Target, a SecC motif protein from Schaalia (possibly a single domain of it): MAIFSSSNARSSATAPCPCLSGHTLAQCCLPYLEGAPAPTPEVLMRSRYTAFVFGDEDHLFRTWHPRTRPRPPLYDPSIRWRGLEVVRAGVAEDGARDNKEVHGEGGAATSTGAAAPIGVVEFRAHWSDASGRSGVMHEVSRFEKRGGRWVYVDGNVK

Starting design, a 66-residue minibinder: MFKEFLKMSDEEKREVYKEYLKYIIEKNGYSGGLEKGWKKYTVDEQKDLFDEDDFLEFLKEYMKKQ

The two are predicted to dock like this:
Amino acid sequence: MAIFSSSNARSSATAPCPCLSGHTLAQCCLPYLEGAPAPTPEVLMRSRYTAFVFGDEDHLFRTWHPRTRPRPPLYDPSIRWRGLEVVRAGVAEDGARDNKEVHGEGGAATSTGAAAPIGVVEFRAHWSDASGRSGVMHEVSRFEKRGGRWVYVDGNVK
Amino acid sequence: MFKEFLKMSDEEKREVYKEYLKYIIEKNGYSGGLEKGWKKYTVDEQKDLFDEDDFLEFLKEYMKKQ
Repeated sequence: MAIFSSSNARSSATAPCPCLSGHTLAQCCLPYLEGAPAPTPEVLMRSRYTAFVFGDEDHLFRTWHPRTRPRPPLYDPSIRWRGLEVVRAGVAEDGARDNKEVHGEGGAATSTGAAAPIGVVEFRAHWSDASGRSGVMHEVSRFEKRGGRWVYVDGNVK
Repeated sequence: MFKEFLKMSDEEKREVYKEYLKYIIEKNGYSGGLEKGWKKYTVDEQKDLFDEDDFLEFLKEYMKKQ
């Protein structure tokens, strides 16, 4: 009789999502890996983390701003991602940071022209490799909307 | 050449974008398989995936063959 070969490297859709949201993969990242637009920067970032876990280059390509997208490979297959902690996440209008209080007096409050919203997610992602090294990637990531979809721009690794 | 592209139907534009995707996979060395989530994207969203200048250079050569 034919010999079985195992090919199930991915978690099942009912398993806990790798991003550690507490939801199943199907209820959390899977729809976005399949192309649904993420409703928030945090949701996008969680789906990108899960894409790194699975080596899903399609998702990473589609969700990276083309201006900042690196040359391939978009992920390092020698890295095993072991967990995610989201520290903070939010959205700000770019011009809102420029409207600081005017000391003294004489300044009218100003609204700047509409800037594209900027998403920010701060996270820690734990990793290990085959040589026994381990570490934490701690990043503050920026996101923008392009055509109604959140995309990753770049990050400041701490 | 760009004006001719703009007059194309959405389905014709999707075919051009699909050929451009094949082109950049080969040119830049992606592992392939960049089409999985593609079906959920509108034509305008597909346009937003690409560097505009690189696409226009590709389009120039593509339209010569049409």

The site on the target includes the helical residues Glu34, Glu57, Asp58, Phe61 and Arg62, and the strand residues Arg146, Arg149 and Val151. Loops add Gly35, Ala36 and a proline-rich stretch from Trp64 to Tyr75. The structures and binding effects described here may be plausible, but all are computed and none is measured. Each variant is made from, and compared with, the best design so far, called the incumbent.

What happens with aspartate in place of Gly37, in a binder loop?

Result: The variant scores far below the incumbent, which is still the starting design. Gly37 makes a backbone hydrogen bond to the target's Asp58, whereas the variant cannot be placed reliably on the target. An added side chain may crowd the loop, and its negative charge may repel Asp58.

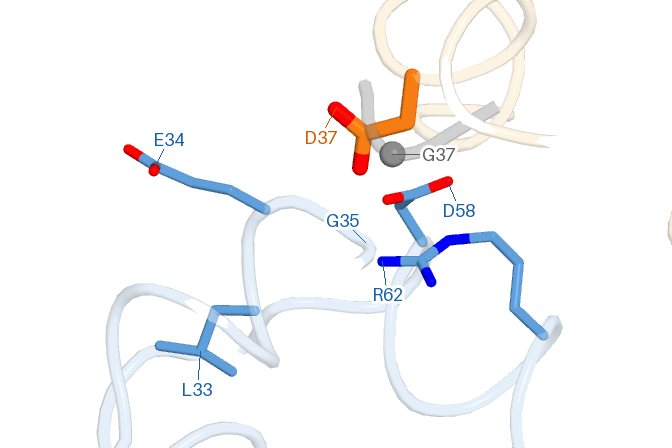
Aspartate in place of Gly37, laid onto the earlier pose near target Glu34, Asp58 and Arg62, with the old side chain gray, the new one orange and target residues blue. Here and below, any dashes link polar atoms that lie close in one sampled model; the description keeps to bonds found in a majority of the models.

How does the binder fare with arginine in place of Lys47, in its third helix?

Result: The change is expected to enhance affinity, and this variant becomes the incumbent. Neither side chain has a lasting contact with the target, and both are positive. The binder's Leu34 newly rests against target Asp58, but the contacts offer no clear reason for the gain.

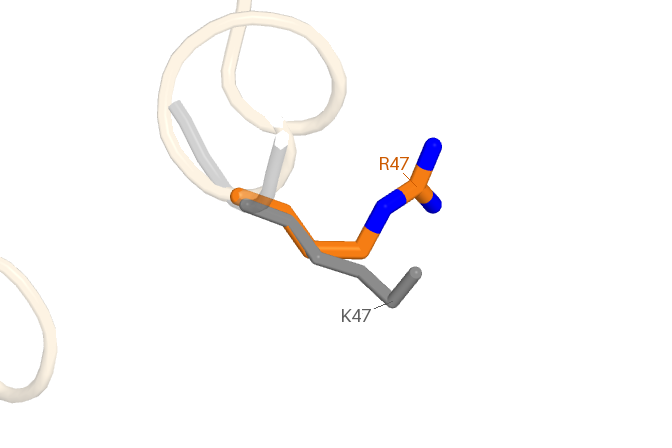
Arginine in place of Lys47, with no target residue near enough to draw.

What about lysine in place of Met63, in the binder's fourth helix?

Result: The variant scores level with the incumbent and is not kept. Neither residue engages the target, so the added charge has no partner there. Backbone hydrogen bonding to target Asp58 shifts from the binder's Gly37 to its Glu35 and Lys36, with no apparent net benefit.

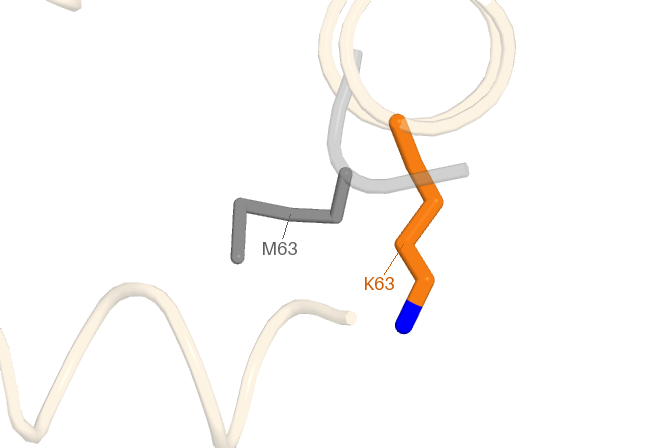
Lysine in place of Met63, with no target residue close enough to show.

What follows from asparagine in place of Tyr30, in the binder loop after the second helix?

Result: The variant is far inferior by the score. Tyr30 lies against the target's Glu57, Phe61, Pro72 and Leu74, and with asparagine no dependable binding arrangement emerges. A small polar amide probably cannot cover this largely nonpolar patch as an aromatic ring does.

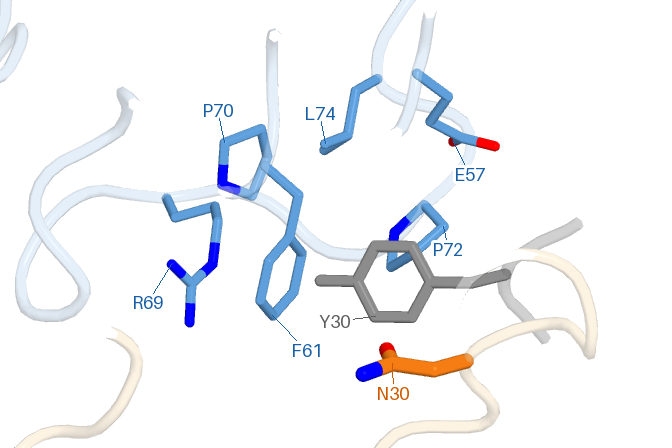
Asparagine in place of Tyr30, among target Glu57, Phe61, Pro72 and Leu74.

What is the effect of serine in place of Gly33, further along that loop?

Result: This variant scores above the incumbent and replaces it. Like glycine, serine only grazes target Asp58, but its neighbors rearrange. The backbone of the binder's Gly32 now hydrogen-bonds to target Glu57, and those of Leu34 and Lys36 to Asp58. Meanwhile Gly37 loses its bond, and Leu34 stops packing against the two acids. Serine is less flexible than glycine and may favor a loop shape that presents backbone amides to these carboxylates.

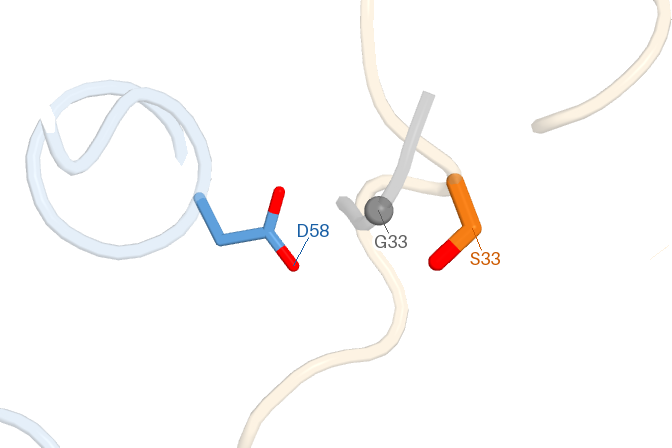
Serine in place of Gly33, beside target Asp58.

How does aspartate in place of Lys39, a charge reversal in the same binder loop, turn out?

Result: The variant is superior by the score and is carried forward. Lys39 has no regular partner on the target, and aspartate merely brushes Glu34. Elsewhere, the binder's Trp38 and Phe50 settle against target Phe61, while its Lys36 loses a salt bridge to target Asp56. The gain may be indirect, coming from better aromatic packing.

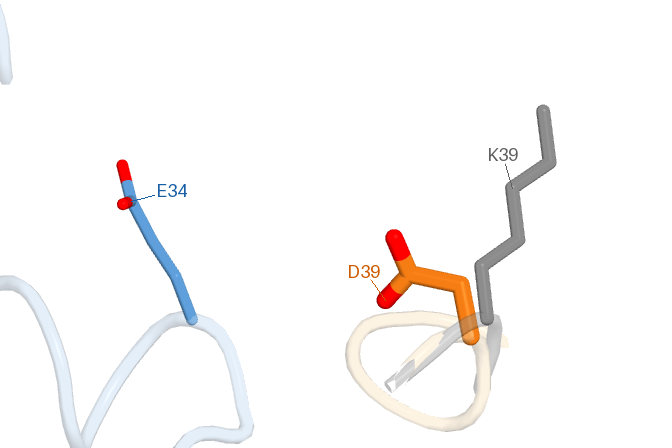
Aspartate in place of Lys39, near target Glu34.

What does tyrosine in place of the binder's Lys40, the next loop residue, do?

Result: Predicted affinity is essentially unchanged, and the incumbent stays. Both residues lie against target Gly35 and Ala36 and make a backbone hydrogen bond to Arg149. The ring also reaches Glu34, to no evident advantage, and the positive charge seems dispensable.

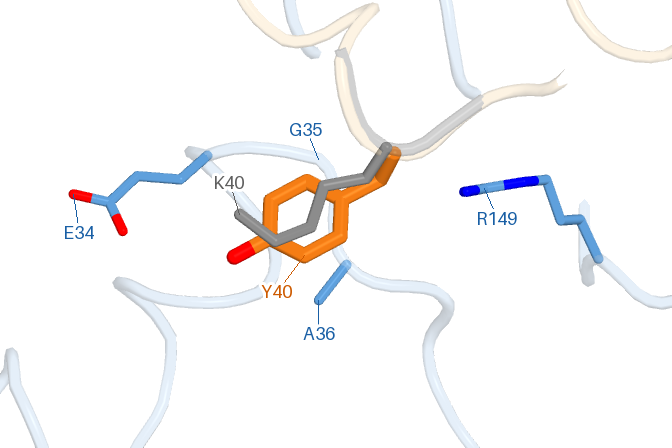
Tyrosine in place of Lys40, with target Glu34, Gly35, Ala36 and Arg149.

And tyrosine in place of Lys36, earlier in the binder loop?

Result: By the score the two designs are comparable, so the change is not adopted. Tyrosine preserves the packing against target Asp58 and the backbone hydrogen bond to Arg62, and its backbone also bonds to Asp58. This position appears to work largely through its main chain.

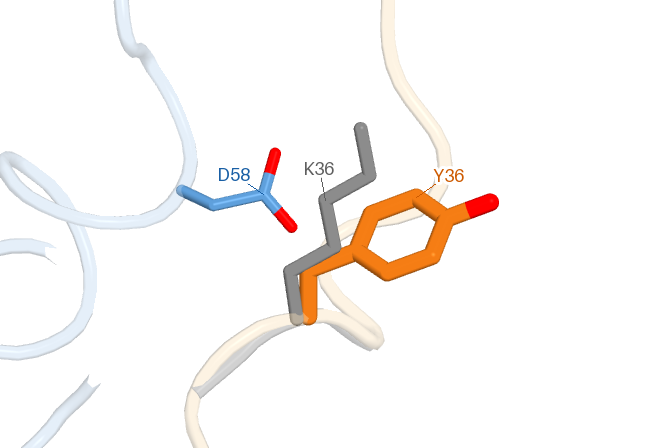
Tyrosine in place of Lys36, next to target Asp58.

What comes of alanine in place of Leu49, in the binder's third helix?

Result: The change is expected to reduce affinity. The backbone hydrogen bond to target Arg69 survives, but leucine's packing against Arg62 disappears. A methyl group is probably too short to reach that arginine.

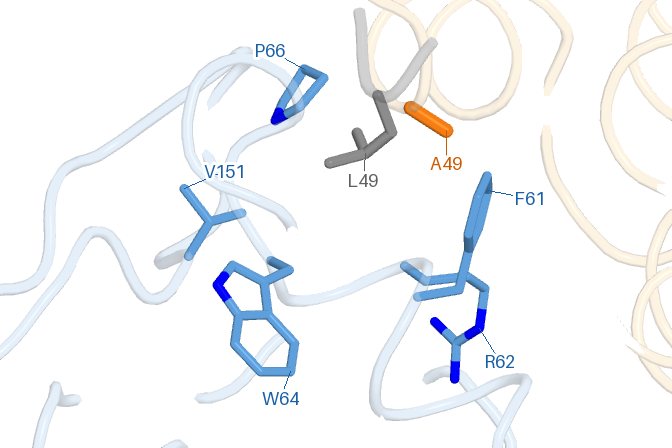
Alanine in place of Leu49, facing target Phe61, Arg62, Trp64, Pro66 and Val151.

What if the binder has arginine in place of Leu49?

Result: This variant scores about even with the incumbent, so leucine stays. Arginine retains the packing on target Arg62 and the bond to Arg69, and adds a hydrogen bond to the Arg62 backbone. It also puts positive charge near target Arg146, whose link to the binder's Asp48 switches from a backbone hydrogen bond to a salt bridge. Together with alanine, this suggests that reach matters more here than a strictly nonpolar side chain.

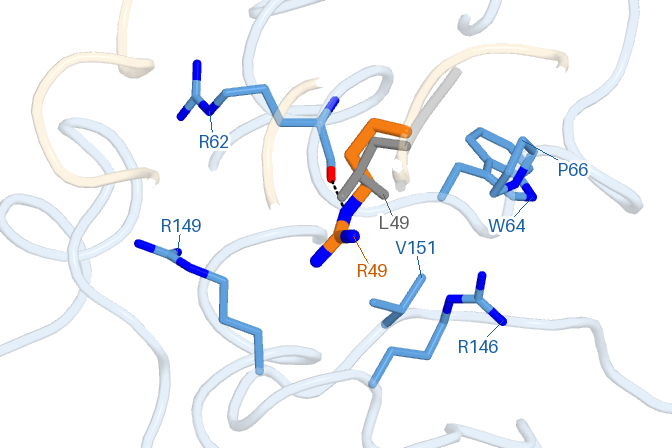
Arginine in place of Leu49, near target Arg62, Arg146 and Arg149.

How does phenylalanine in place of Trp38, in the binder loop, compare?

Result: The variant falls far below the incumbent by the score. Tryptophan rests on target Phe61 and Arg62, while phenylalanine only skims Arg62. Other contacts shift: the binder's Asn28 leaves target Pro72, and its Tyr30 and Ser31 lose interactions with Glu57. New contacts from the binder's Leu21, Tyr30 and Leu34 do not compensate. The larger indole ring may both fill the space and brace the loop.

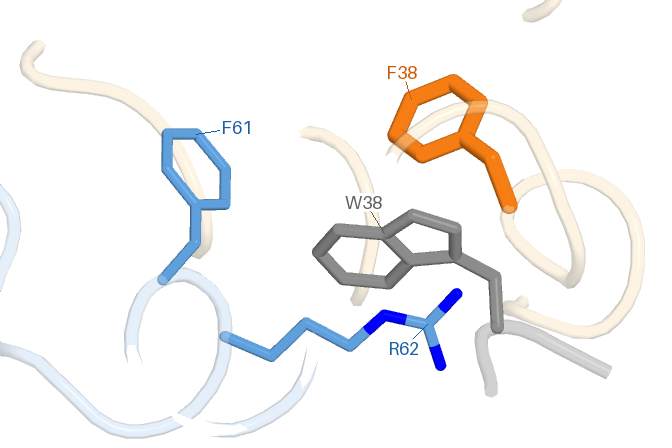
Phenylalanine in place of Trp38, by target Phe61 and Arg62.

What happens with tyrosine in place of Asn28, in the binder's second helix?

Result: The score hardly moves, and the incumbent stands. Asparagine touches target Pro72. Tyrosine keeps that contact and both packs against and hydrogen-bonds to Arg71. These additions may be too exposed to solvent to matter much.

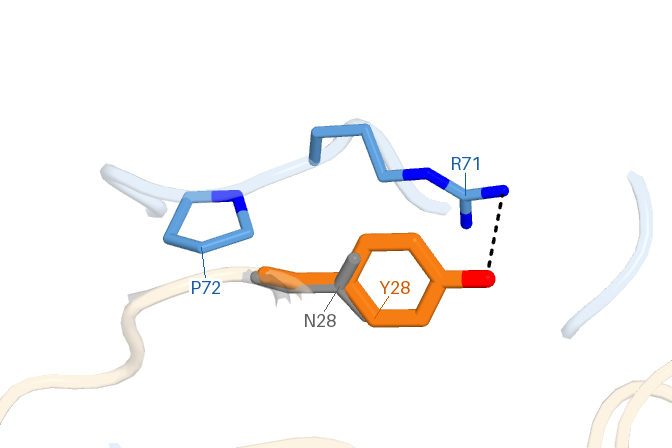
Tyrosine in place of Asn28, alongside target Arg71 and Pro72.

What is the outcome of phenylalanine in place of Tyr41, in the binder loop before the third helix?

Result: The variant is inferior by the score. The ring still lies against target Gly35, Arg62 and Arg149, but without the hydroxyl, the hydrogen bond to Arg149 is gone. The binder's Trp38 and Phe50 also lose their packing on the target, although Lys36 regains its salt bridge to target Asp56. The hydroxyl probably helps hold this region in register.

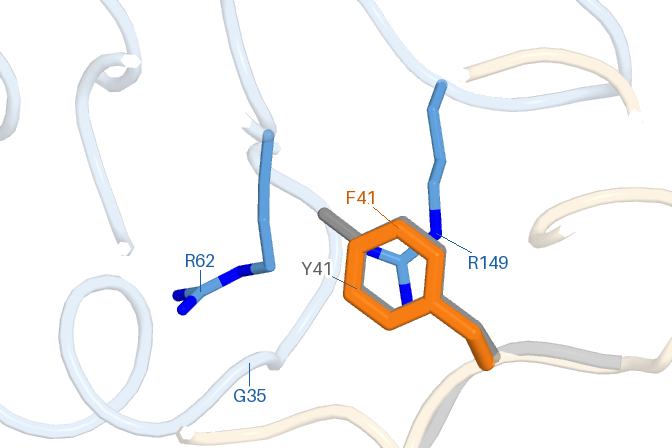
Phenylalanine in place of Tyr41, with target Gly35, Arg62 and Arg149.

What about phenylalanine in place of Leu21, in the binder's second helix?

Result: The variant ties with the incumbent and is set aside. Leucine is only marginally in contact with target Phe61, whereas phenylalanine packs against it, and the binder's Ser33 gains a hydrogen bond to target Asp58. Phe61 may already be covered well enough that another ring adds little.

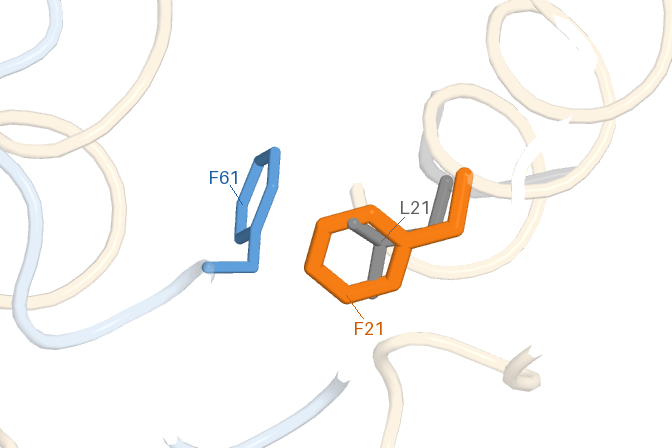
Phenylalanine in place of Leu21, near target Phe61.

How does the design fare with valine in place of Ile24, a turn along that helix?

Result: The change is expected to reduce affinity sharply. Valine, one carbon smaller, still contacts target Phe61, but the binder's Trp38 comes away from Phe61 and Arg62. The binder's Leu21 moves onto Phe61 and its Lys36 pairs with target Asp56, without making up the loss. Isoleucine's extra carbon may support the nonpolar cluster, though the contacts only partly explain so large a drop.

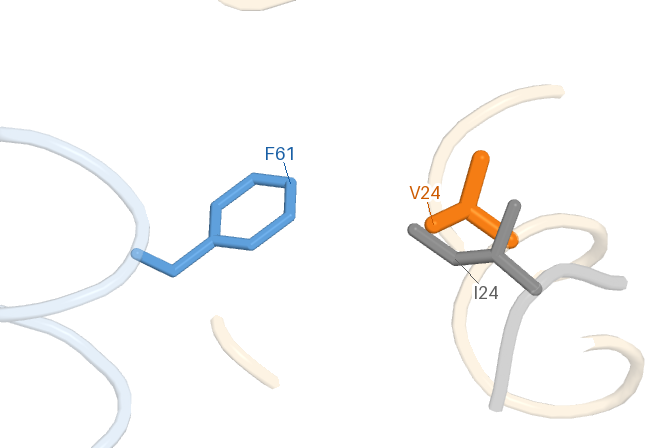
Valine in place of Ile24, against target Phe61.

What does aspartate in place of the binder's Tyr41 do?

Result: It scores far below the incumbent. Aspartate forms a salt bridge with target Arg62 but gives up tyrosine's packing on Gly35, Arg62 and Arg149 and its hydrogen bond to Arg149. The binder's Trp38 loses its packing and Lys40 leaves target Gly35, while Lys36 gains bonds to target Leu33 and Asp56. Since phenylalanine costs less, both ring and hydroxyl seem to contribute, and a charge pair does not replace them.

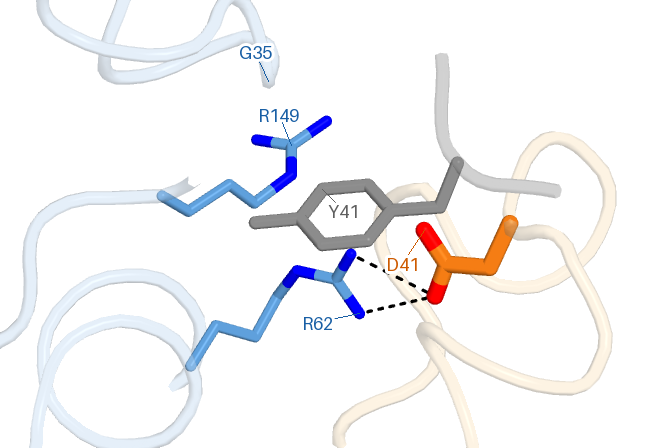
Aspartate in place of Tyr41, among target Gly35, Arg62 and Arg149.

The best design overall carries serine in place of Gly33, aspartate in place of Lys39 and arginine in place of Lys47. It scores far above the starting design, and its interface is predicted with confidence.

Final sequence: MFKEFLKMSDEEKREVYKEYLKYIIEKNGYSGSLEKGWDKYTVDEQRDLFDEDDFLEFLKEYMKKQ

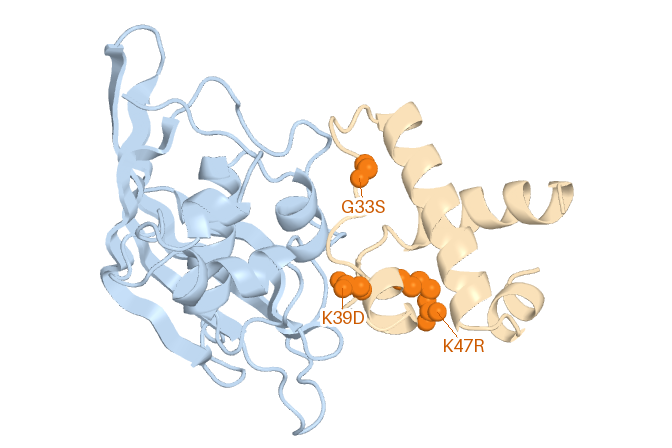
The final complex, with the target pale blue, the binder pale orange and the side chains that differ from the start as orange spheres.

For this target, the predictions favor a close nonpolar fit around Phe61, supplied by the binder's Ile24, Tyr30, Leu34, Trp38 and Phe50. The target's Arg62 and Arg149 are best met by tyrosine at binder position 41, with both ring and hydroxyl, and by a side chain at 49 long enough to reach Arg62, such as leucine or arginine. The binder's Glu45 also pairs with Arg149, though no variant tests it. The target's Glu57 and Asp58 are engaged largely through the backbone of the binder loop. Serine at 33, aspartate at 39 and arginine at 47 are favored, apparently for indirect reasons.

Binder positions 21, 28, 36, 40 and 63 tolerate the changes tried, with no predicted gain. The predictions argue against aspartate in place of Gly37, and against the smaller side chains tried at 24, 30, 38, 41 and 49, even when the swap looks conservative or adds a salt bridge.